Scientist: The target is a PilZ domain-containing protein from Acidobacteriota: MDRRKEYRLDIELSVRIWGVDRNARPFAELVRATSVSDSGAVLLDVHSKLHAGEVLDVQHEARKAQFRVVWTRPGEMGIQALPREAPIFAVGMPKTFEMAGTG

The starting binder is a nanobody: QVQLQESGGGLVQPGGSLRLSCAASGFTISTTDMRWYRQAPGEEREFVAFISKYDGFANYADSVKGRFTISRDNGKNTLYLQMNSLKPEDTAVYFCVAQLSSLGPSWGQGTQVTVSS

The two are predicted to dock like this:
């Protein structure tokens, strides 16, 4: 599979997010992530108020990484992993995508 | 005891420059996510800049990209914000914020920056 292009999965994952909001106050909440890729996601039902450019921590299962906010809209935000972060959404994605074709 | 002391604010003409400092004690800046926020009168606080504890990667609010630079001096345990090409809309109290993982954020008392002709 060509990994030079990022693919996005239209699935929903539960993720924990935390950091400092736009009023310099701590926040932590459990939200849903969708449209996930190795480096990005859309967060849904987000109550914390952040601005584009802010950085937050995101945890999926046992893995965490830092992401920047790319865009916001009411209850939603697009996020992108900082450049050196290892993917946190890709673990458990089956290489068996190719295996499903063995039948 | 975590303490943050901002300094370096003042009155400056449009187009001018200032460098803000944030002296930290009680923790090590080089291993802490650090941020600058600002607050103009009657407004909510606004994110300005971030520097990562892992590798020093910096990220900025769109309104300051290309004009402001966040940096740190690990030997002095001090965070900086270099502000160039200042505009009247940059007038605000600027706050240094330390995100400590187990204690939540700590923040300083702020330093006033006023950009006026």
């Amino acid at each position: 599979m060509d990994r030079r292009k990022e693919y996005r999965l239209d699935i929903e994952l539960s993720v924990r997010i935390w950091g400092v909001d736009r009023n310099a106050r701590p926040f932590a909440e459990l939200v849903r992530a969708t449209s996930v890729s190795d480096s990005g996601a859309v967060l849904l039902d987000v109550h914390s108020k952040l601005h584009a450019g802010e950085v937050l921590d995101v945890q999926h299962e046992a893995r965490k990484a830092q992401f920047r906010v790319v865009w916001t809209r009411p209850g939603e935000m697009g996020i992108q992993a900082l450049p050196r972060e290892a993917p946190i959404f890709a673990v458990g994605m089956p290489k068996t995508f190719e295996m499903a074709g063995t039948g | 005891q975590v303490q943050l002391q901002e300094s370096g604010g003042g009155l400056v003409q449009p187009g001018g420059s200032l460098r803000l400092s944030c002296a930290a004690s009680g923790f090590t800046i080089s291993t802490t996510d650090m941020r600058w926020y600002r607050q103009a009168p009657g407004e909510e606080r606004e994110f300005v800049a971030f520097i990562s504890k892992y590798d020093g990667f910096a990220n900025y609010a769109d309104s300051v990209k290309g004009r402001f630079t966040i940096s740190r001096d690990n030997g002095k345990n001090t965070l900086y914000l270099q502000m160039n090409s200042l505009k009247p809309e940059d007038t605000a109290v600027y706050f240094c914020v330390a995100q400590l993982s187990s204690l939540g954020p700590s923040w300083g008392q702020g330093t006033q920056v006023t950009v006026s002709s």

Where do they meet?

Colleague: Mostly along the target's strands. Numbering each chain sequentially, without an antibody scheme, the binder's CDR2 loop covers target Val55, Gln66, Leu82 and Pro83. CDR3 lies against target Val20, Arg25 and Pro26, and CDR1 reaches both patches. The framework contributes too, around target Arg22. All structures and effects here are computational predictions, not measurements.

Scientist: Is F50D with F57E expected to enhance or reduce affinity?

Colleague: It is expected to reduce it greatly. In the starting CDR2, Phe50 rests on target Val55, and Phe57 on target Leu82 and Pro83. The variant has no reliable bound arrangement, plausibly because carboxylates are costly to bury against nonpolar side chains.

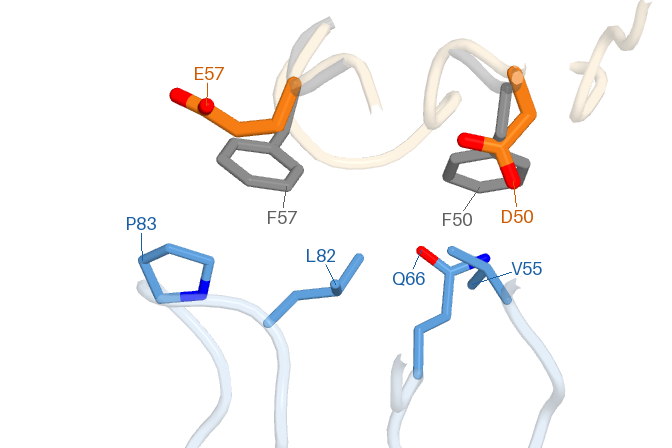
F50D and F57E are overlaid on the earlier pose, with old side chains gray, new ones orange, and target Val55, Gln66, Leu82 and Pro83 blue. The close-ups each come from a single predicted structure, whose polar contacts are dashed; the text goes by what most predictions agree on, which may be fewer bonds.

Scientist: Would K53R, G56N and P105I make predicted binding worse or better?

Colleague: Far better, making this the best design so far. In CDR2, Lys53 has no steady partner, whereas Arg53 forms a salt bridge with target Asp57, despite target Lys64 nearby. Neither Gly56 nor Asn56 makes steady contact. In CDR3, Ile105 keeps proline's contacts with target Arg25 and Pro26 but not Val20. The salt bridge may help, though no mutation is isolated.

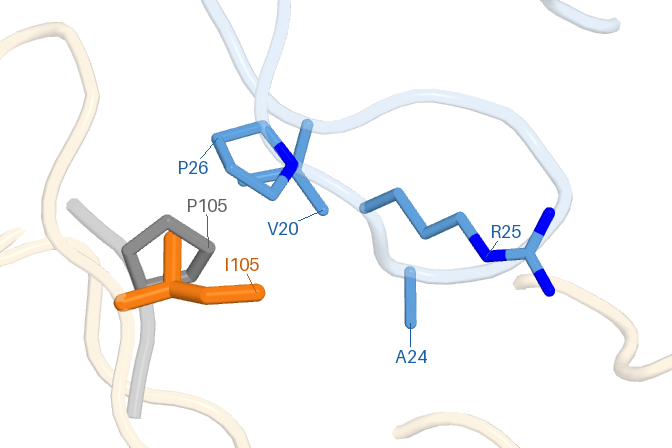
P105I is shown with target Val20, Ala24, Arg25 and Pro26.

Scientist: Building on that, is the target predicted to be bound less tightly after Y54S and S102E?

Colleague: No, more tightly, and both carry forward. Ser54 gives up tyrosine's packing against target Gln66. In CDR3, Ser102 touches only target Trp18, while the longer Glu102 also reaches target Ala28 and pairs with the positive Arg16. That wider coverage may outweigh the lost ring.

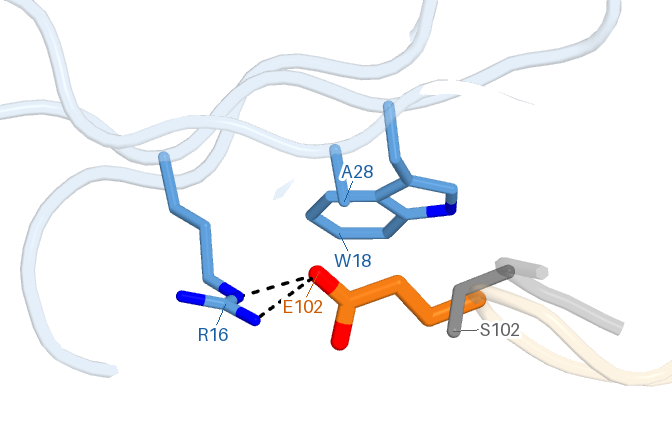
S102E is shown with target Arg16, Trp18 and Ala28.

Scientist: Do D33Y and I105G reduce predicted affinity?

Colleague: Yes, sharply, and no dependable complex emerges. Asp33 in CDR1 normally hydrogen-bonds to target Gln66, while Ile105 lies against target Val20 and Pro26. Tyrosine may crowd the first site, and glycine removes packing while probably loosening CDR3.

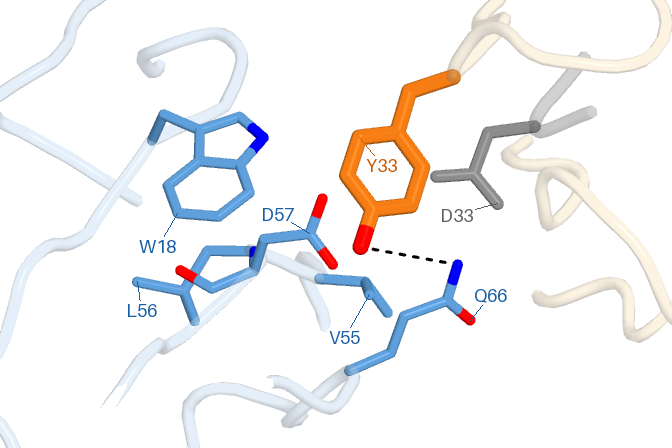
D33Y is shown with target Trp18, Val55, Leu56, Asp57 and Gln66.

Scientist: Up, down or flat: where does modelled binding go with R53K, F57Y and E102Q?

Colleague: Flat, so they are not kept. Lys53 preserves the salt bridge to target Asp57. Binder Tyr57 trades target Pro83 for Val55, Arg68 and a hydrogen bond to the Gly53 backbone. Gln102 retains only target Trp18, losing its salt bridge. These changes may cancel, or each may matter little.

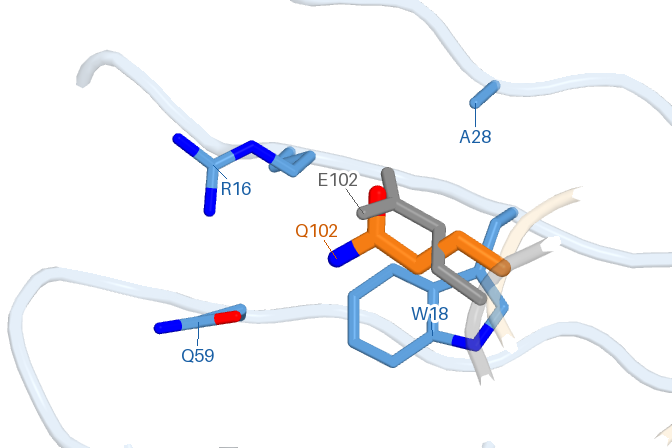
E102Q is shown with target Arg16, Trp18, Ala28 and Gln59.

Scientist: Are S52F, S54K and F57Y expected to be affinity-enhancing or affinity-reducing?

Colleague: Strongly reducing, with no trustworthy placement predicted. Beforehand, Ser52 in CDR2 hydrogen-bonds to target Gln66, Ser54 grazes the target, and Phe57 covers target Leu82 and Pro83. A ring may not fit in place of Ser52, though the other mutations could contribute.

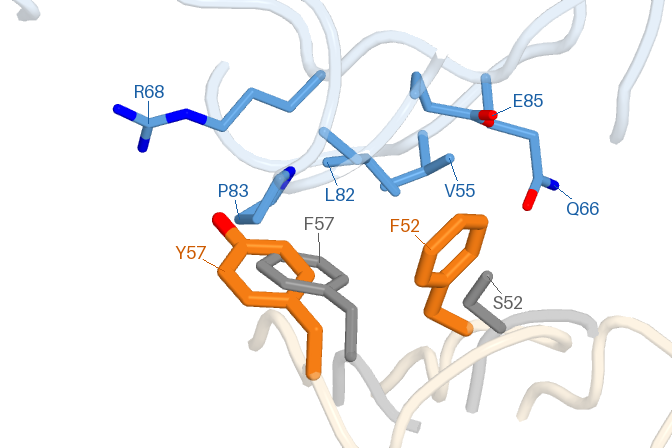
F57Y and S52F are shown with target Val55, Gln66, Arg68, Leu82, Pro83 and Glu85.

Scientist: Would E102D with I105L be computed to bind worse or better?

Colleague: Far worse. Glu102 spans target Arg16, Trp18 and Ala28, and Ile105 meets target Val20 and Pro26, but the variant cannot be placed with confidence. Charge and hydrophobicity are conserved, so aspartate's shorter reach or leucine's different branching may be responsible.

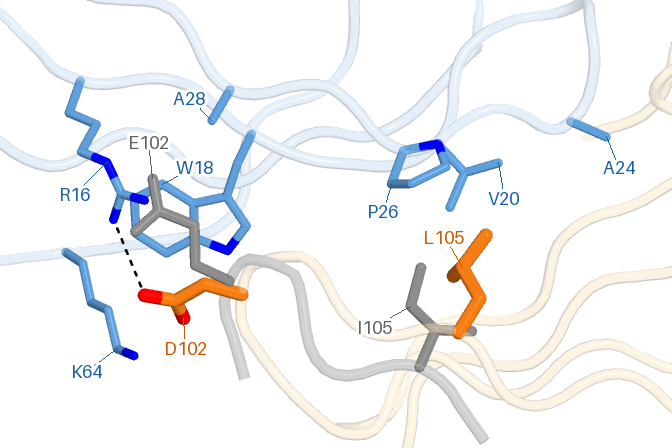
E102D and I105L are shown with target Arg16, Trp18, Val20, Ala24, Pro26, Ala28 and Lys64.

Scientist: Should we expect the target to be held less tightly after S52L and Q99I?

Colleague: Yes, less tightly in the prediction. Leu52 exchanges serine's hydrogen bond to target Gln66 for contact with target Leu82, which binder Phe57 stops touching. In CDR3, position 99 shifts from target Gly19 to Trp18 and Val20. The added nonpolar contact apparently does not repay the losses.

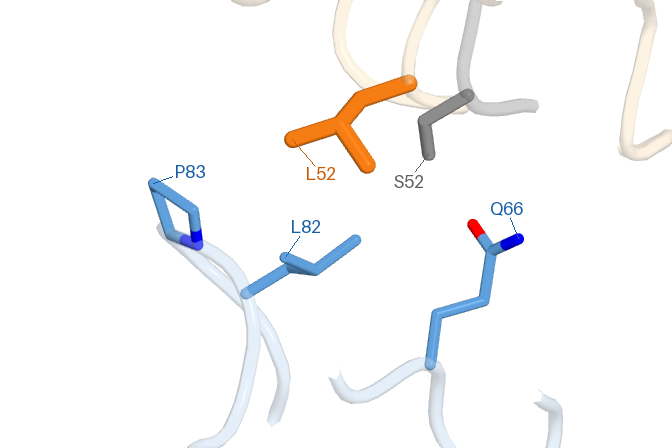
S52L is shown with target Gln66, Leu82 and Pro83.

Scientist: Do F50L, S52I and D55M lower computed affinity?

Colleague: Yes, it seems to fall. Leu50 still meets target Val55, but Ile52 sits against target Gln66 and Leu82 without serine's hydrogen bond. Binder Asp55 has a salt bridge to target Arg84, whereas Met55 only brushes target Pro83. Losing these polar links is a plausible cause.

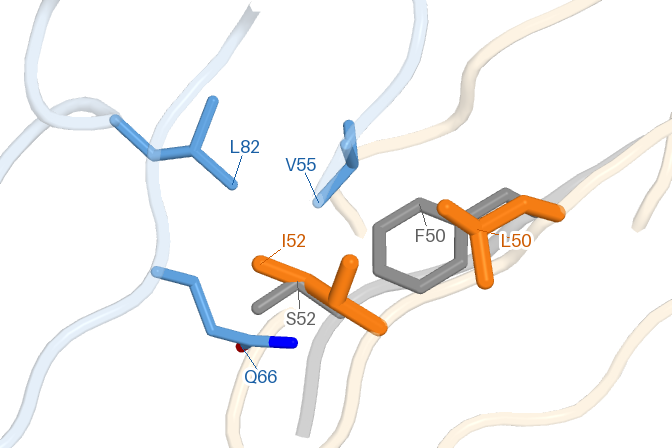
S52I and F50L are shown with target Val55, Gln66 and Leu82.

Scientist: Is predicted binding up, down or flat with R35W, N59L and E102W?

Colleague: Far down, without a credible bound structure. The mutations replace Arg35 on target Val20, Asn59 bonded to the target Gly53 backbone, and Glu102 paired with target Arg16. Tryptophans may be too bulky, and leucine's side chain cannot hydrogen-bond, but the causes are inseparable.

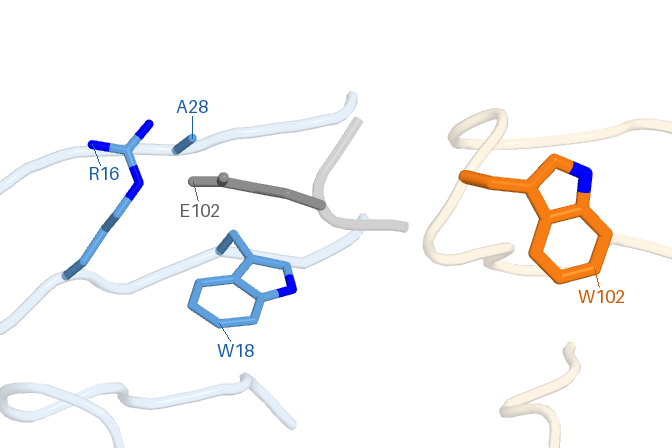
E102W is overlaid on the earlier pose beside target Arg16, Trp18 and Ala28.

Scientist: Are R53K and F57Y on their own expected to enhance or reduce affinity?

Colleague: Neither, so the best design so far stands. Lys53, like arginine, pairs with target Asp57 and touches Gln66, suggesting either positive side chain serves. Binder Tyr57 keeps target Leu82 and swaps Pro83 for Val55, apparently an even trade.

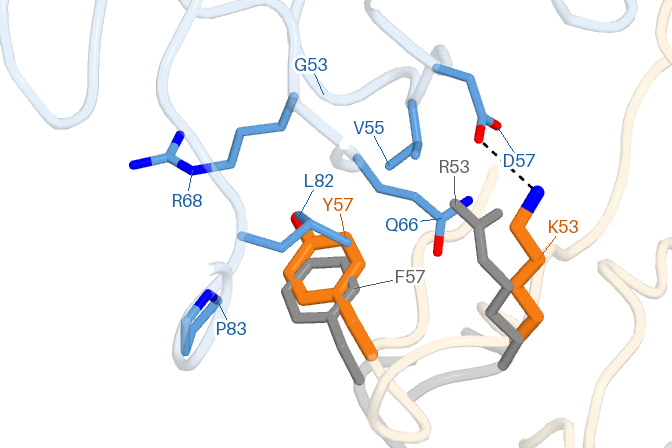
F57Y and R53K are shown with target Gly53, Val55, Asp57, Gln66, Arg68, Leu82 and Pro83.

Scientist: Would F57Y with E102Q make modelled binding worse or better?

Colleague: Neither, and they are set aside. Tyr57 adds a hydrogen bond to the target Gly53 backbone. Gln102 lies against target Arg16 and Trp18 without glutamate's salt bridge, so that charge appears dispensable, at least alongside the tyrosine.

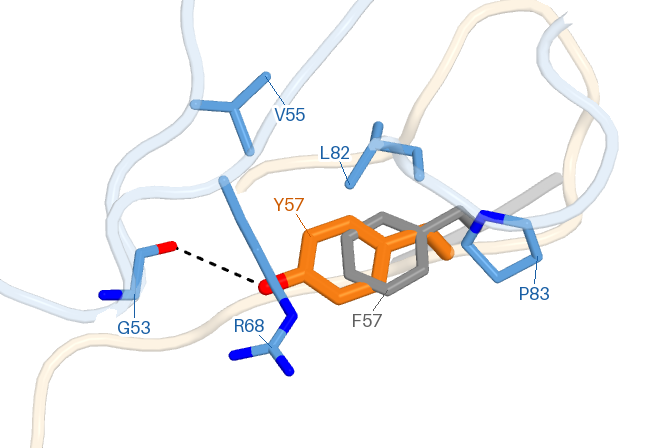
F57Y is shown with target Gly53, Val55, Arg68, Leu82 and Pro83.

Scientist: Will the predicted hold on the target be looser after S52N and F57Y?

Colleague: No, tighter, and this becomes the best design so far. Asn52 keeps the hydrogen bond to target Gln66 and also reaches Leu82. Tyr57 bonds to the target Gly53 backbone and contacts Val55, Arg68 and Leu82, while binder Asn56 gains a bond to the target Pro83 backbone. Earlier variants containing F57Y bring no gain, which points to Asn52 or the pairing.

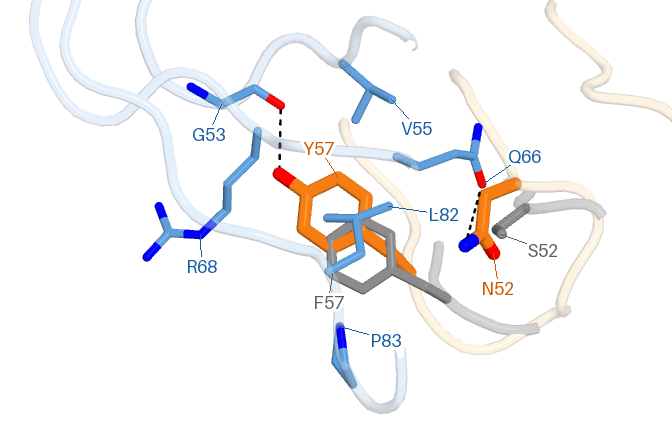
F57Y and S52N are shown with target Gly53, Val55, Gln66, Arg68, Leu82 and Pro83.

Scientist: From there, do F50I and N52L reduce predicted affinity?

Colleague: Yes, it seems to decrease. Ile50 loses phenylalanine's contact with target Val55. Leu52 resembles asparagine in size and touches target Gln66 and Leu82, but cannot supply the hydrogen bond. Binder Asn56 and Tyr57 also lose their bonds to the target backbone, suggesting CDR2 seats less well.

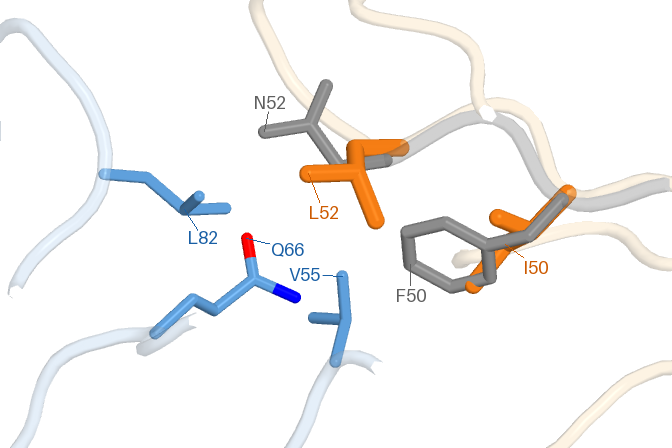
N52L and F50I are shown with target Val55, Gln66 and Leu82.

Scientist: Up, down or flat: how do Q99E and E102Q affect computed binding?

Colleague: Flat, and neither is retained. Glu99 keeps glutamine's contacts with target Gly19 and Val20, though near the similarly charged Asp57. Gln102 loses target Arg16 but stays on Trp18. Again, that salt bridge looks optional.

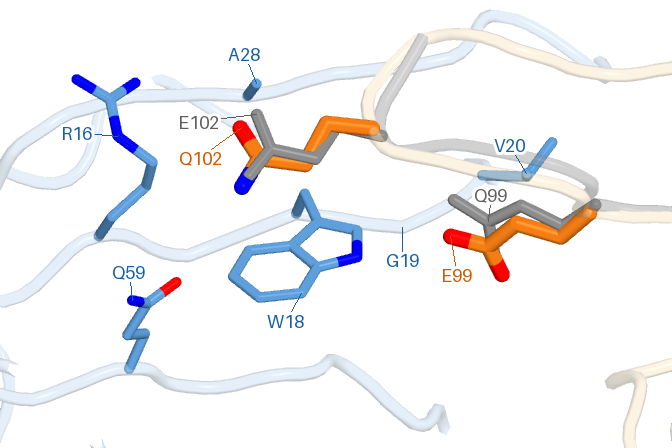
E102Q and Q99E are shown with target Arg16, Trp18, Gly19, Val20, Ala28 and Gln59.

Scientist: Is R35L with L103W expected to strengthen or weaken binding?

Colleague: It is expected to weaken it greatly. Leu35 loses arginine's packing against target Val20 and merely skims Ala24. In CDR3, Leu103 fits against target Pro26, Phe27 and Ala28, whereas Trp103 finds no lasting contact. One replacement may be too short, the other too large.

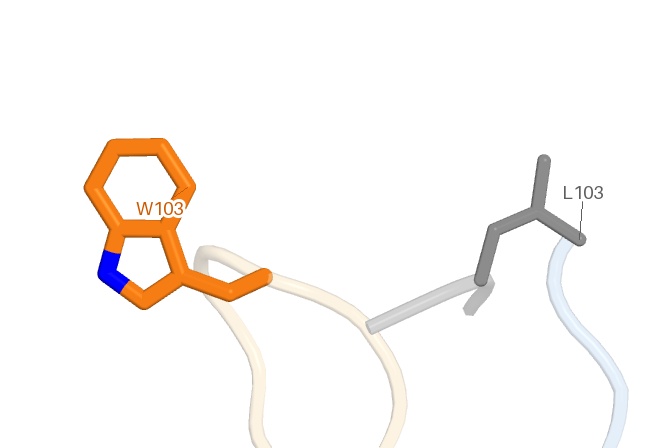
L103W is shown with the old binder overlaid on the new pose and no target residue near enough to draw.

Scientist: Would D33T and I105V leave predicted binding worse or better?

Colleague: Far worse. Local contacts do not explain it: Thr33 still bonds to target Gln66, and Val105 keeps target Pro26 while adding Val20. Framework residues Glu44, Arg45 and Phe47 do lose hydrogen bonds to the target loop at Arg22 and Asn23, so the binder may shift overall.

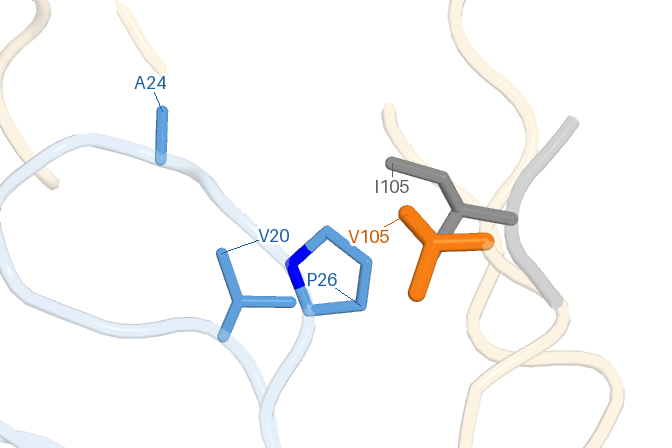
I105V is shown with target Val20, Ala24 and Pro26.

Scientist: Is the target modelled as less tightly bound after R53I and S54G?

Colleague: Yes, less tightly. Ile53 cannot form arginine's salt bridge to target Asp57, and Gly54 loses a faint contact with target Glu85. Binder Asn52 also loses its bond to target Gln66. The missing charge or a more flexible loop could account for this.

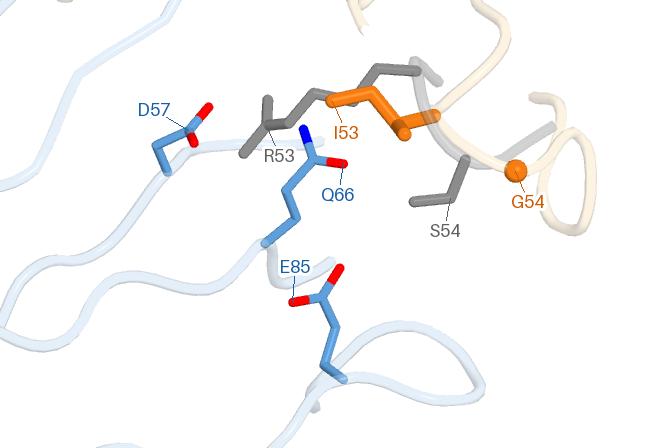
R53I and S54G are shown with target Asp57, Gln66 and Glu85.

Scientist: Do N56F and E102D lower the expected affinity?

Colleague: Yes, it appears to drop. Phe56 lies on target Pro83 and Arg84 but forfeits asparagine's hydrogen bond, and binder Tyr57 loses its bond to target Gly53. Asp102 keeps the salt bridge to target Arg16, though it no longer packs against it. Either mutation could contribute.

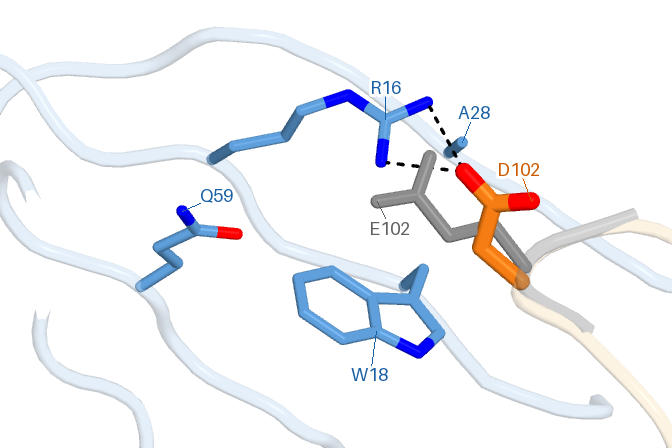
E102D is shown with target Arg16, Trp18, Ala28 and Gln59.

Scientist: Which design is best overall?

Colleague: The one carrying S52N, K53R, Y54S, G56N, F57Y, S102E and P105I. Its interface is confidently modelled, and it is predicted to bind far better than the start: QVQLQESGGGLVQPGGSLRLSCAASGFTISTTDMRWYRQAPGEEREFVAFINRSDNYANYADSVKGRFTISRDNGKNTLYLQMNSLKPEDTAVYFCVAQLSELGISWGQGTQVTVSS

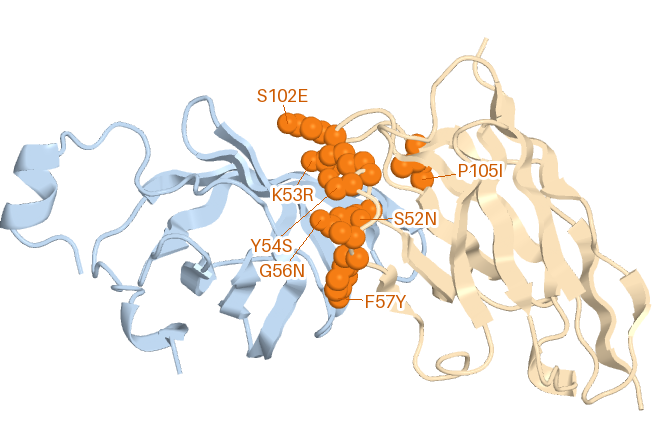
The whole final complex shows the target in pale blue and the binder in pale orange, with side chains that differ from the start as orange spheres.

Scientist: What does this target want from a binder?

Colleague: The predictions favor a CDR2 that combines aromatic packing with polar links. Binder Phe50 and Tyr57 cover the patch formed by target Val55 and Leu82. Position 52 suits a small polar side chain, preferably asparagine, bonded to target Gln66, and position 53 suits arginine or lysine opposite target Asp57. Binder Asn56, Tyr57 and Asn59 bond to the target backbone.

In CDR3, they favor glutamate or glutamine at 102 over target Trp18, where length seems more important than charge, and Leu103 and Ile105 around target Pro26. They also favor keeping binder Asp33, Arg35 and the framework bonds to target Arg22 and Asn23.

They disfavor acids on the nonpolar patch, hydrophobic replacements for CDR2's polar contacts, and tryptophan at 102 or 103. Even close substitutes for Ile105 occur in variants predicted to bind much more weakly. Because the mutations come in groups, each single-position preference remains an inference.